Tuning a minibinder against a DUF3224 domain-containing protein

The binder covers a stretch of strands and adjoining loops on its target, a DUF3224 domain-containing protein. This surface mixes aromatic and aliphatic side chains with charged groups and exposed backbone.

Target sequence: MTTVTGTFDITRWDEDTYEEAEGGKLGRVVVGKTFHGGVEGTSTANLLTAVSPVPTSAAYVAIERVTATLGDRSGTFVLRHTAIGSAEGGEMDIAVVPDTATGQLTGLRGQLAITRHDDGSHTYSFEYSLT

Starting minibinder, 81 residues: MLKFDDRAYDIMLKRMAEYYKKYGSPKLYKEFKEDFGVDYNSPKVREKFRKNISKYILKLFFIFPDLREEFFKEVEEEAKK

In silico complex, binder last:
């Protein structure tokens, strides 16, 4: 297993609320990213969101295709996100969908997490293997 | 438990601006400032924020979930004062 870190920028955020009713809103968001650091590349993610009237309480799921270089290897791969939050806290899980990687990244497995540093900055950490 | 009254939204607006300034990209913070300005003592700005808060929760706090937990804890602590 190899761990790399980096940051990302949001380059696109196209929202569409497709249902609004008592209990909140359901939506679709297209998110573009640029990755820096251990992952160098870009991605497009499609999110399905549920947002309640209570600010703490929402969820999303997403499928994200990344086109990137990891070290000296280039290709694409797919990340699957799940996330949920409430007044009690939240959870997030982001992992490579097995067997979606292409090119020099064929066989990629991995999980992505957010790491906060002492200076207040945020990075992702991407723990991965090629097998 | 945090109650989401006008005072809570005033606290959330001010602290969210600080979080976007410190942790958001320059583009994300610019978008926040375009929506809400830099003077957060206006009831009109608070009500605009109330209507649009889910966008800013999703953009920063669901992408960076440790910020989300810290943010709401800080809001709750300040609201108790």
């Amino acid at each position: 297993m190899t761990t790399v870190t980096g940051t990302f920028d949001i380059t696109r955020w196209d929202e569409d609320t497709y249902e609004e009713a008592e209990g909140g809103k359901l939506g679709r968001v297209v998110v573009g990213k640029t990755f820096h650091g251990g992952v160098e590349g870009t991605s497009t993610a499609n999110l399905l969101t549920a947002v309640s009237p209570v600010p703490t309480s929402a969820a999303y799921v997403a499928i994200e295709r990344v086109t990137a270089t990891l070290g000296d290897r280039s290709g694409t791969f797919v990340l699957r996100h799940t996330a949920i939050g409430s007044a009690e806290g939240g959870e997030m899980d982001i992992a490579v969908v097995p067997d979606t990687a292409t090119g020099q990244l064929t066989g990629l497995r991995g999980q992505l997490a957010i790491t906060r540093h002492d200076d207040g900055s945020h990075t992702y950490s991407f723990e991965y293997s090629l097998t | 438990m945090l109650k989401f009254d006008d005072r809570a939204y005033d606290i959330m607006l001010k602290r969210m601006a600080e979080y976007y300034k410190k942790y958001g990209s320059p583009k994300l913070y610019k978008e926040f400032k375009e929506d809400f300005g830099v003077d957060y003592n206006s009831p009109k700005v608070r009500e605009k924020f109330r209507k649009n808060i889910s966008k800013y929760i999703l953009k920063l706090f669901f992408i960076f979930p440790d910020l989300r937990e810290e943010f709401f804890k800080e809001v709750e602590e300040e609201a108790k004062k």

At the outset, the binder's third helix lies against target I10, W13, T49, V51 and Y60, its fourth helix reaches target M92, I114 and R116, and several of its side chains gather around target P55. All structures and binding effects here are computed estimates that experiments would have to confirm. Each trial makes replacements in the incumbent, the best binder so far.

Trial 1 combines Y23R, I57L and D66Y, and predicted affinity is essentially unchanged. Binder L57 settles against target P55, while binder Y66 trades a hydrogen bond to target H122 for one to the target S121 backbone. Binder R23, however, brings positive charge near target R116. Gains and costs may cancel, and the starting design stays.

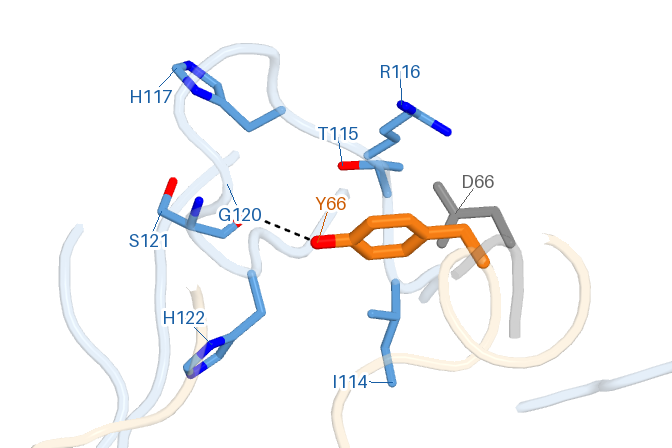
D66Y near target I114, T115, R116 and S121, with the old side chain gray, the new one orange and target residues blue. Throughout, dashed lines are the polar contacts of just the one model drawn; the discussion ignores those that don't recur across predictions.

Trial 2 makes F62K alone, and predicted affinity decreases sharply. The binder's phenylalanine rests on target Y60, whereas the lysine variant cannot be placed reliably. The likely reason is the cost of burying a charge on a hydrophobic patch.

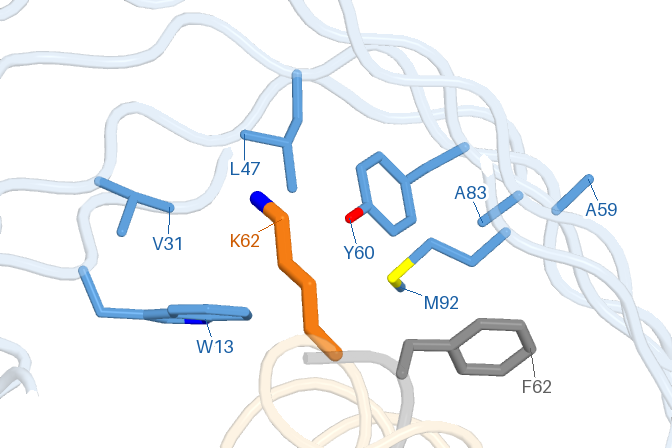
F62K overlaid on the incumbent's pose, near target W13, L47 and Y60.

Trial 3 joins F62K to R68F and F72S, giving a large decrease in predicted affinity. No dependable pose emerges. Besides repeating the lysine, it removes the arginine that hydrogen-bonds to the target backbone at T56 and S86, and a ring touching target P55. F62K could explain the result by itself.

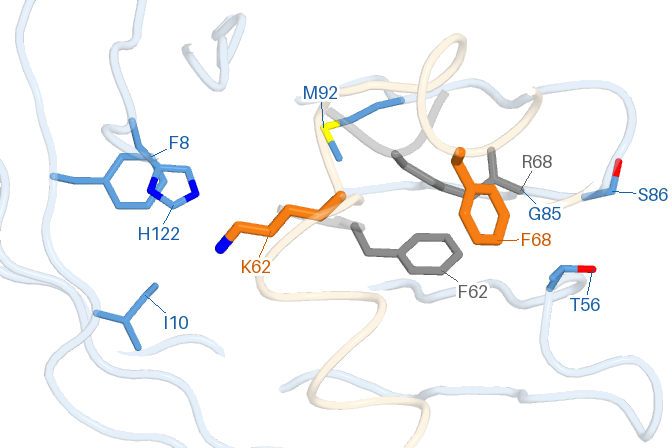
F62K and R68F, with target F8, I10, T56 and S86.

With K27V, L28I and F62V in trial 4, predicted affinity increases. Binder V27 packs against target T11, which the lysine only grazed, and binder I28 meets target I10 and W13, where leucine had no steady contact. Binder V62 keeps target Y60 and adds W13 and L47. Compact branched side chains seem to suit these strands, though none earns separate credit. All three carry forward.

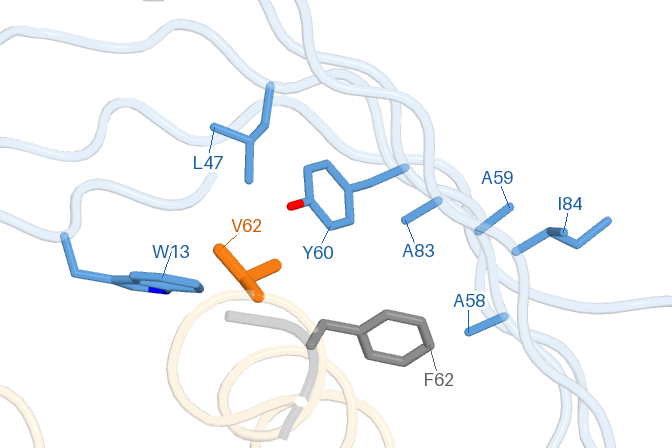
F62V beside target W13, L47 and Y60.

Trial 5 pairs I57S with F64L, and predicted affinity decreases steeply. In the incumbent, binder I57 touches target P55 and binder F64 touches target H122. The variant has no trustworthy pose, and this trial cannot separate the two replacements.

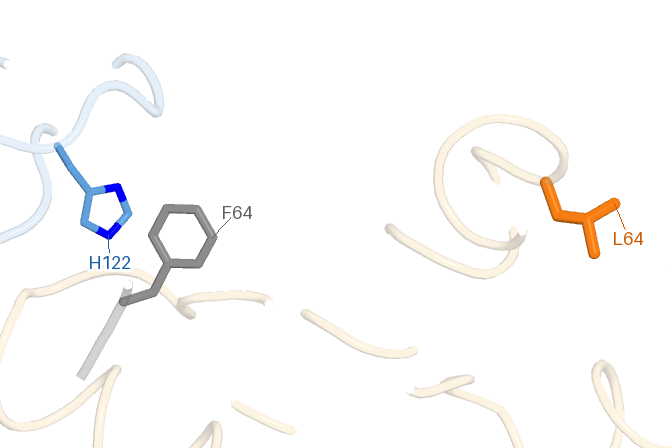
F64L overlaid on the incumbent's pose, beside target H122.

Trial 6 introduces F61N and V62W, and a large decrease in predicted affinity follows. Asparagine replaces a ring lying on target A83 and I84, while tryptophan adds bulk where valine meets target W13, L47 and Y60. Lost packing and crowding are both plausible, but there is no reliable pose to check.

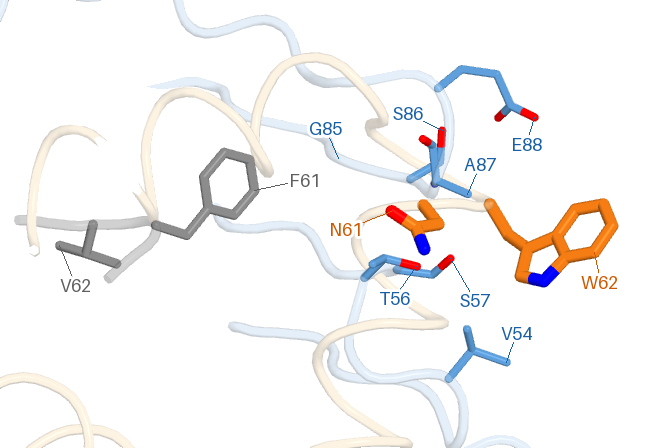
V62W and F61N overlaid on the incumbent's pose, with target T56, S57, G85 and S86.

In trial 7, V62T and P65H decrease predicted affinity. Binder T62, shaped like valine but more polar, loses target L47. Binder H65 gains a hydrogen bond to the target E91 backbone but gives up proline's contact with target I114. The new bonding apparently fails to repay the lost hydrophobic packing.

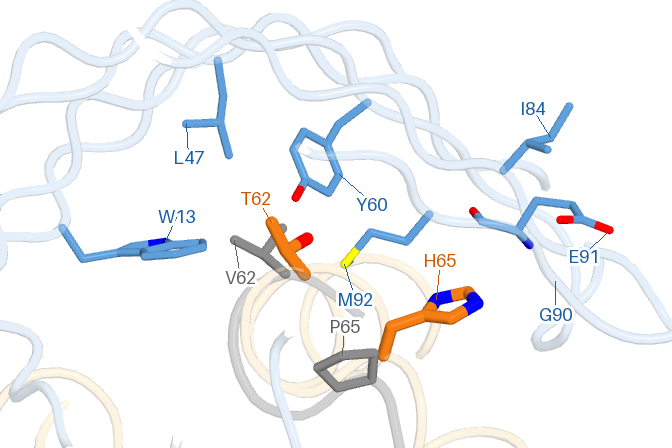
V62T and P65H among target W13, L47, Y60, E91 and M92.

Trial 8 tests I57S, I63A and E69D; predicted affinity decreases greatly. The first two shorten side chains that touch target P55 and target F8, I10 and W13, respectively, whereas binder E69 only skims the surface. Lost hydrophobic contact is the likelier cause, although the variant's placement is uncertain.

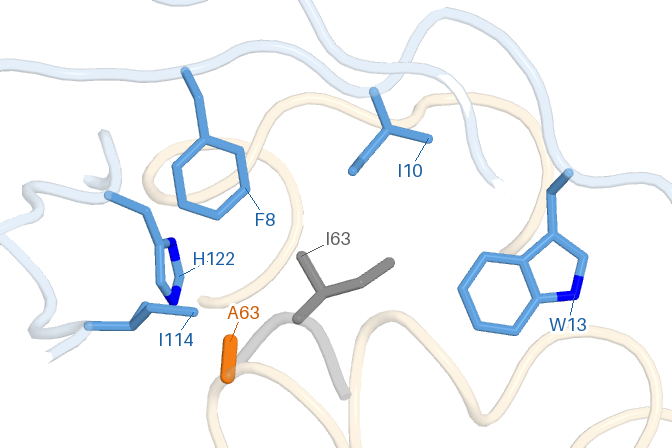
I63A overlaid on the incumbent's pose, near target F8, I10 and W13.

For I28Y, E31D and D66M in trial 9, the decrease in predicted affinity is large, and no convincing pose is found. Methionine cannot keep binder D66's salt bridge to target R116, and tyrosine may crowd target I10 and W13. Aspartate retains the negative charge that binder E31 holds near target E15. The individual effects remain unresolved.

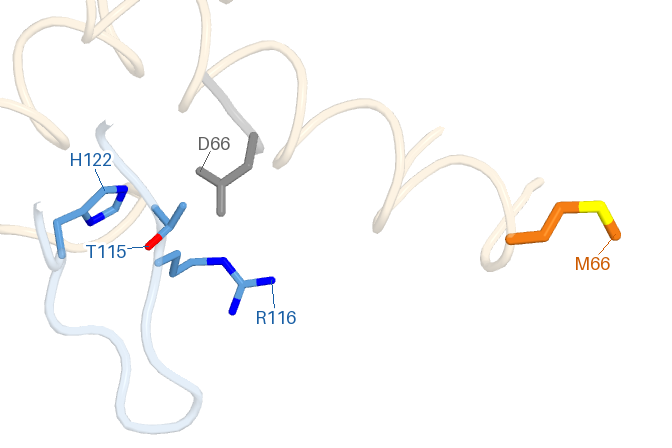
D66M overlaid on the incumbent's pose, near target T115, R116 and H122.

Trial 10 brings F4Y, Y23S and K59I, and predicted affinity decreases sharply. Binder Y4 keeps target P55 but loses V54, and binder S23 only brushes target G120, where tyrosine packed. Binder I59 still touches target W13. Binder V62 and I63 also shed contacts, suggesting that the disturbance spreads beyond the replaced positions.

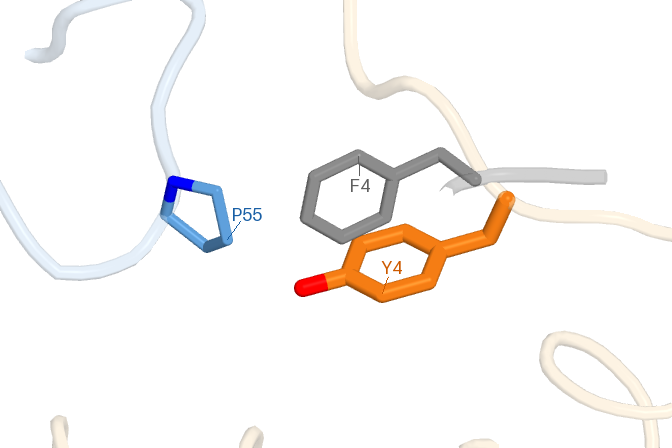
F4Y beside target P55, with the old binder overlaid on the new pose.

Trial 11 isolates I57S, which greatly decreases predicted affinity. With small, polar serine replacing the isoleucine against target P55, the binder has no reliable placement, so a hydrophobic side chain appears important here. This replacement could account for trials 5 and 8, leaving its companions there unjudged.

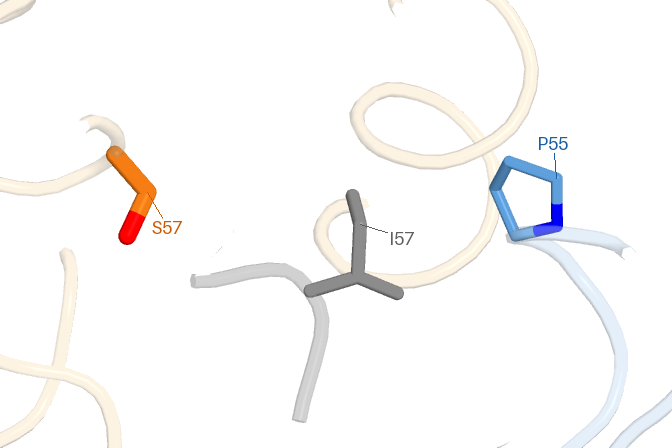
I57S overlaid on the incumbent's pose, beside target P55.

Trial 12 combines I53A and F64L, and predicted affinity increases. Binder A53 sits against target P55, where isoleucine made no lasting contact, and binder L64 retains target H122. Binder K55 also gains a salt bridge to target E15. Smaller side chains may let the helix seat more closely. The pair enters the incumbent, showing why a replacement from a losing combination can merit another try.

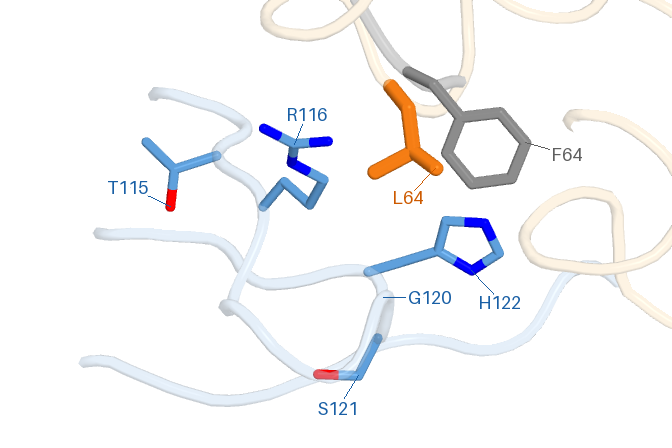
F64L near target T115, R116 and H122.

Trial 13 makes Y20F, D35E and V38D, yielding an increase in predicted affinity. None of these positions steadily touches the target before or after, so their contacts do not explain it. Elsewhere, binder L58 gains target A59 and binder F61 picks up target A83 and I84, possibly through an indirect shift. All three are kept.

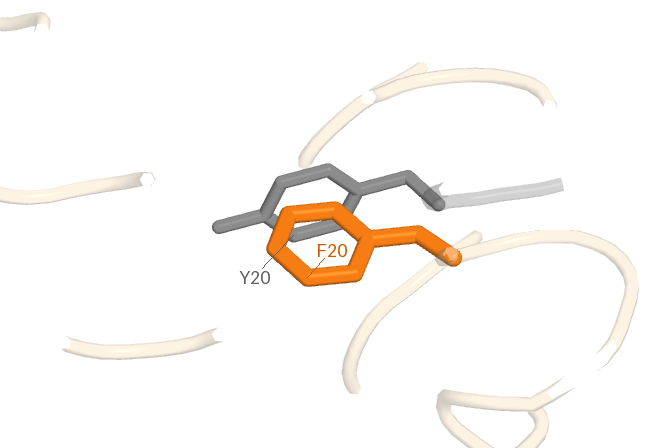
Y20F, with no target residue close enough to be drawn.

Under V27A, I28V and E70D in trial 14, predicted affinity decreases. Binder A27 loses target T11 and binder V28 loses target W13, while binder D70 preserves the salt bridge to target R116. The trimmed second-helix side chains are probably too short to cover their patch.

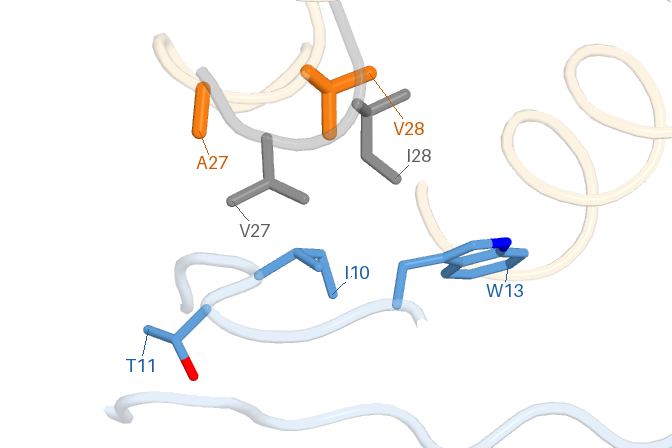
V27A and I28V beside target I10, T11 and W13.

Trial 15 makes the single replacement L64N, and predicted affinity increases. Leucine simply leans on target H122. Asparagine hydrogen-bonds to that histidine and to the target T115 backbone, while packing against target I114 and T115. Its amide, both a donor and an acceptor, seems well matched to this polar spot. Binder K59 also gains a salt bridge to target E15, and the variant becomes the incumbent.

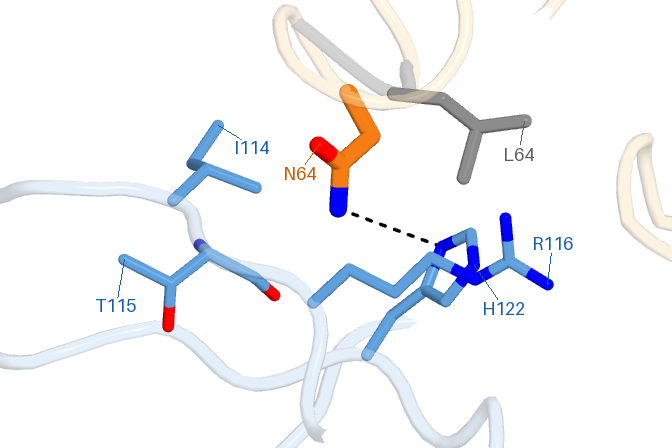
L64N among target I114, T115, R116 and H122.

Trial 16 applies Y40F, I63A and N64L, which together decrease predicted affinity. Binder position 40 has no steady target contact, and position 63 touches only lightly either way. Restoring leucine removes the hydrogen bonds to target T115 and H122, the likeliest cause given trial 15.

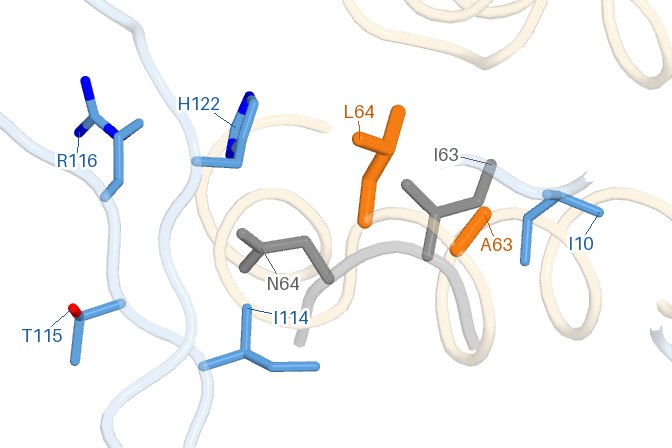
N64L and I63A near target I10, I114, T115 and H122.

With Y23Q, K59L and F61M in trial 17, predicted affinity decreases greatly. Binder Q23 lacks tyrosine's hydrogen bond to target R116, and binder L59 keeps target W13 but forfeits the salt bridge to target E15. Binder M61 shifts from target I84, G90 and M92 toward A58 and Y60. Any of these changes may contribute.

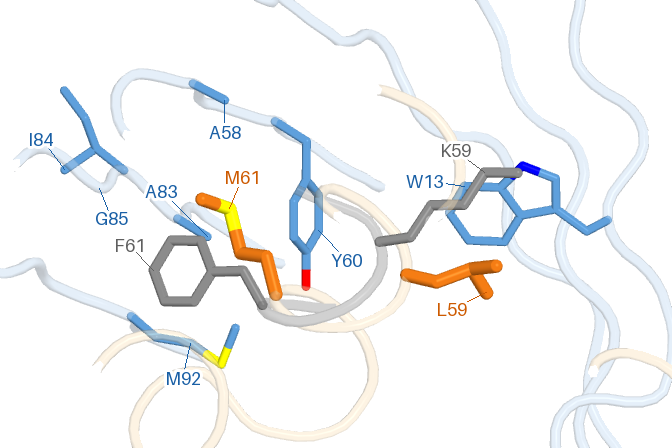
F61M and K59L with target W13, A58, Y60, A83 and M92.

The best design overall comes from trial 15. It carries Y20F, K27V, L28I, D35E, V38D, I53A, F62V and F64N, with a confidently modelled interface and a large increase in predicted affinity over the start.

Final sequence: MLKFDDRAYDIMLKRMAEYFKKYGSPVIYKEFKEEFGDDYNSPKVREKFRKNASKYILKLFVINPDLREEFFKEVEEEAKK

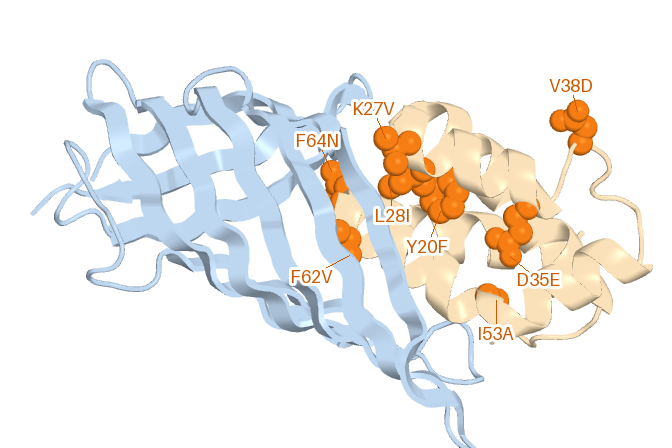
The final complex, with the target pale blue, the binder pale orange and side chains that differ from the start as orange spheres.

For this target, the predictions favor a closely fitted hydrophobic center. Branched side chains at binder 27, 28 and 62 cover target I10, T11, W13, L47 and Y60, while binder L58, F61 and P65 extend the packing across neighboring strands. Target P55 is best surrounded by nonpolar groups, notably binder I57, along with F4, Y9, M12, A53 and F72.

Around that center, they favor matched polar partners: asparagine at binder 64 for target T115 and H122, lysines at binder 55 and 59 for target E15, and binder Y23, D66 and E70 for target R116. Single replacements give the clearest advice, which is to prefer asparagine over leucine at binder 64 and to avoid lysine at 62 and serine at 57. Combined replacements argue more tentatively against shrinking binder 27 and 28, putting tryptophan or threonine at 62, or giving up the aromatic rings at 23 and 61.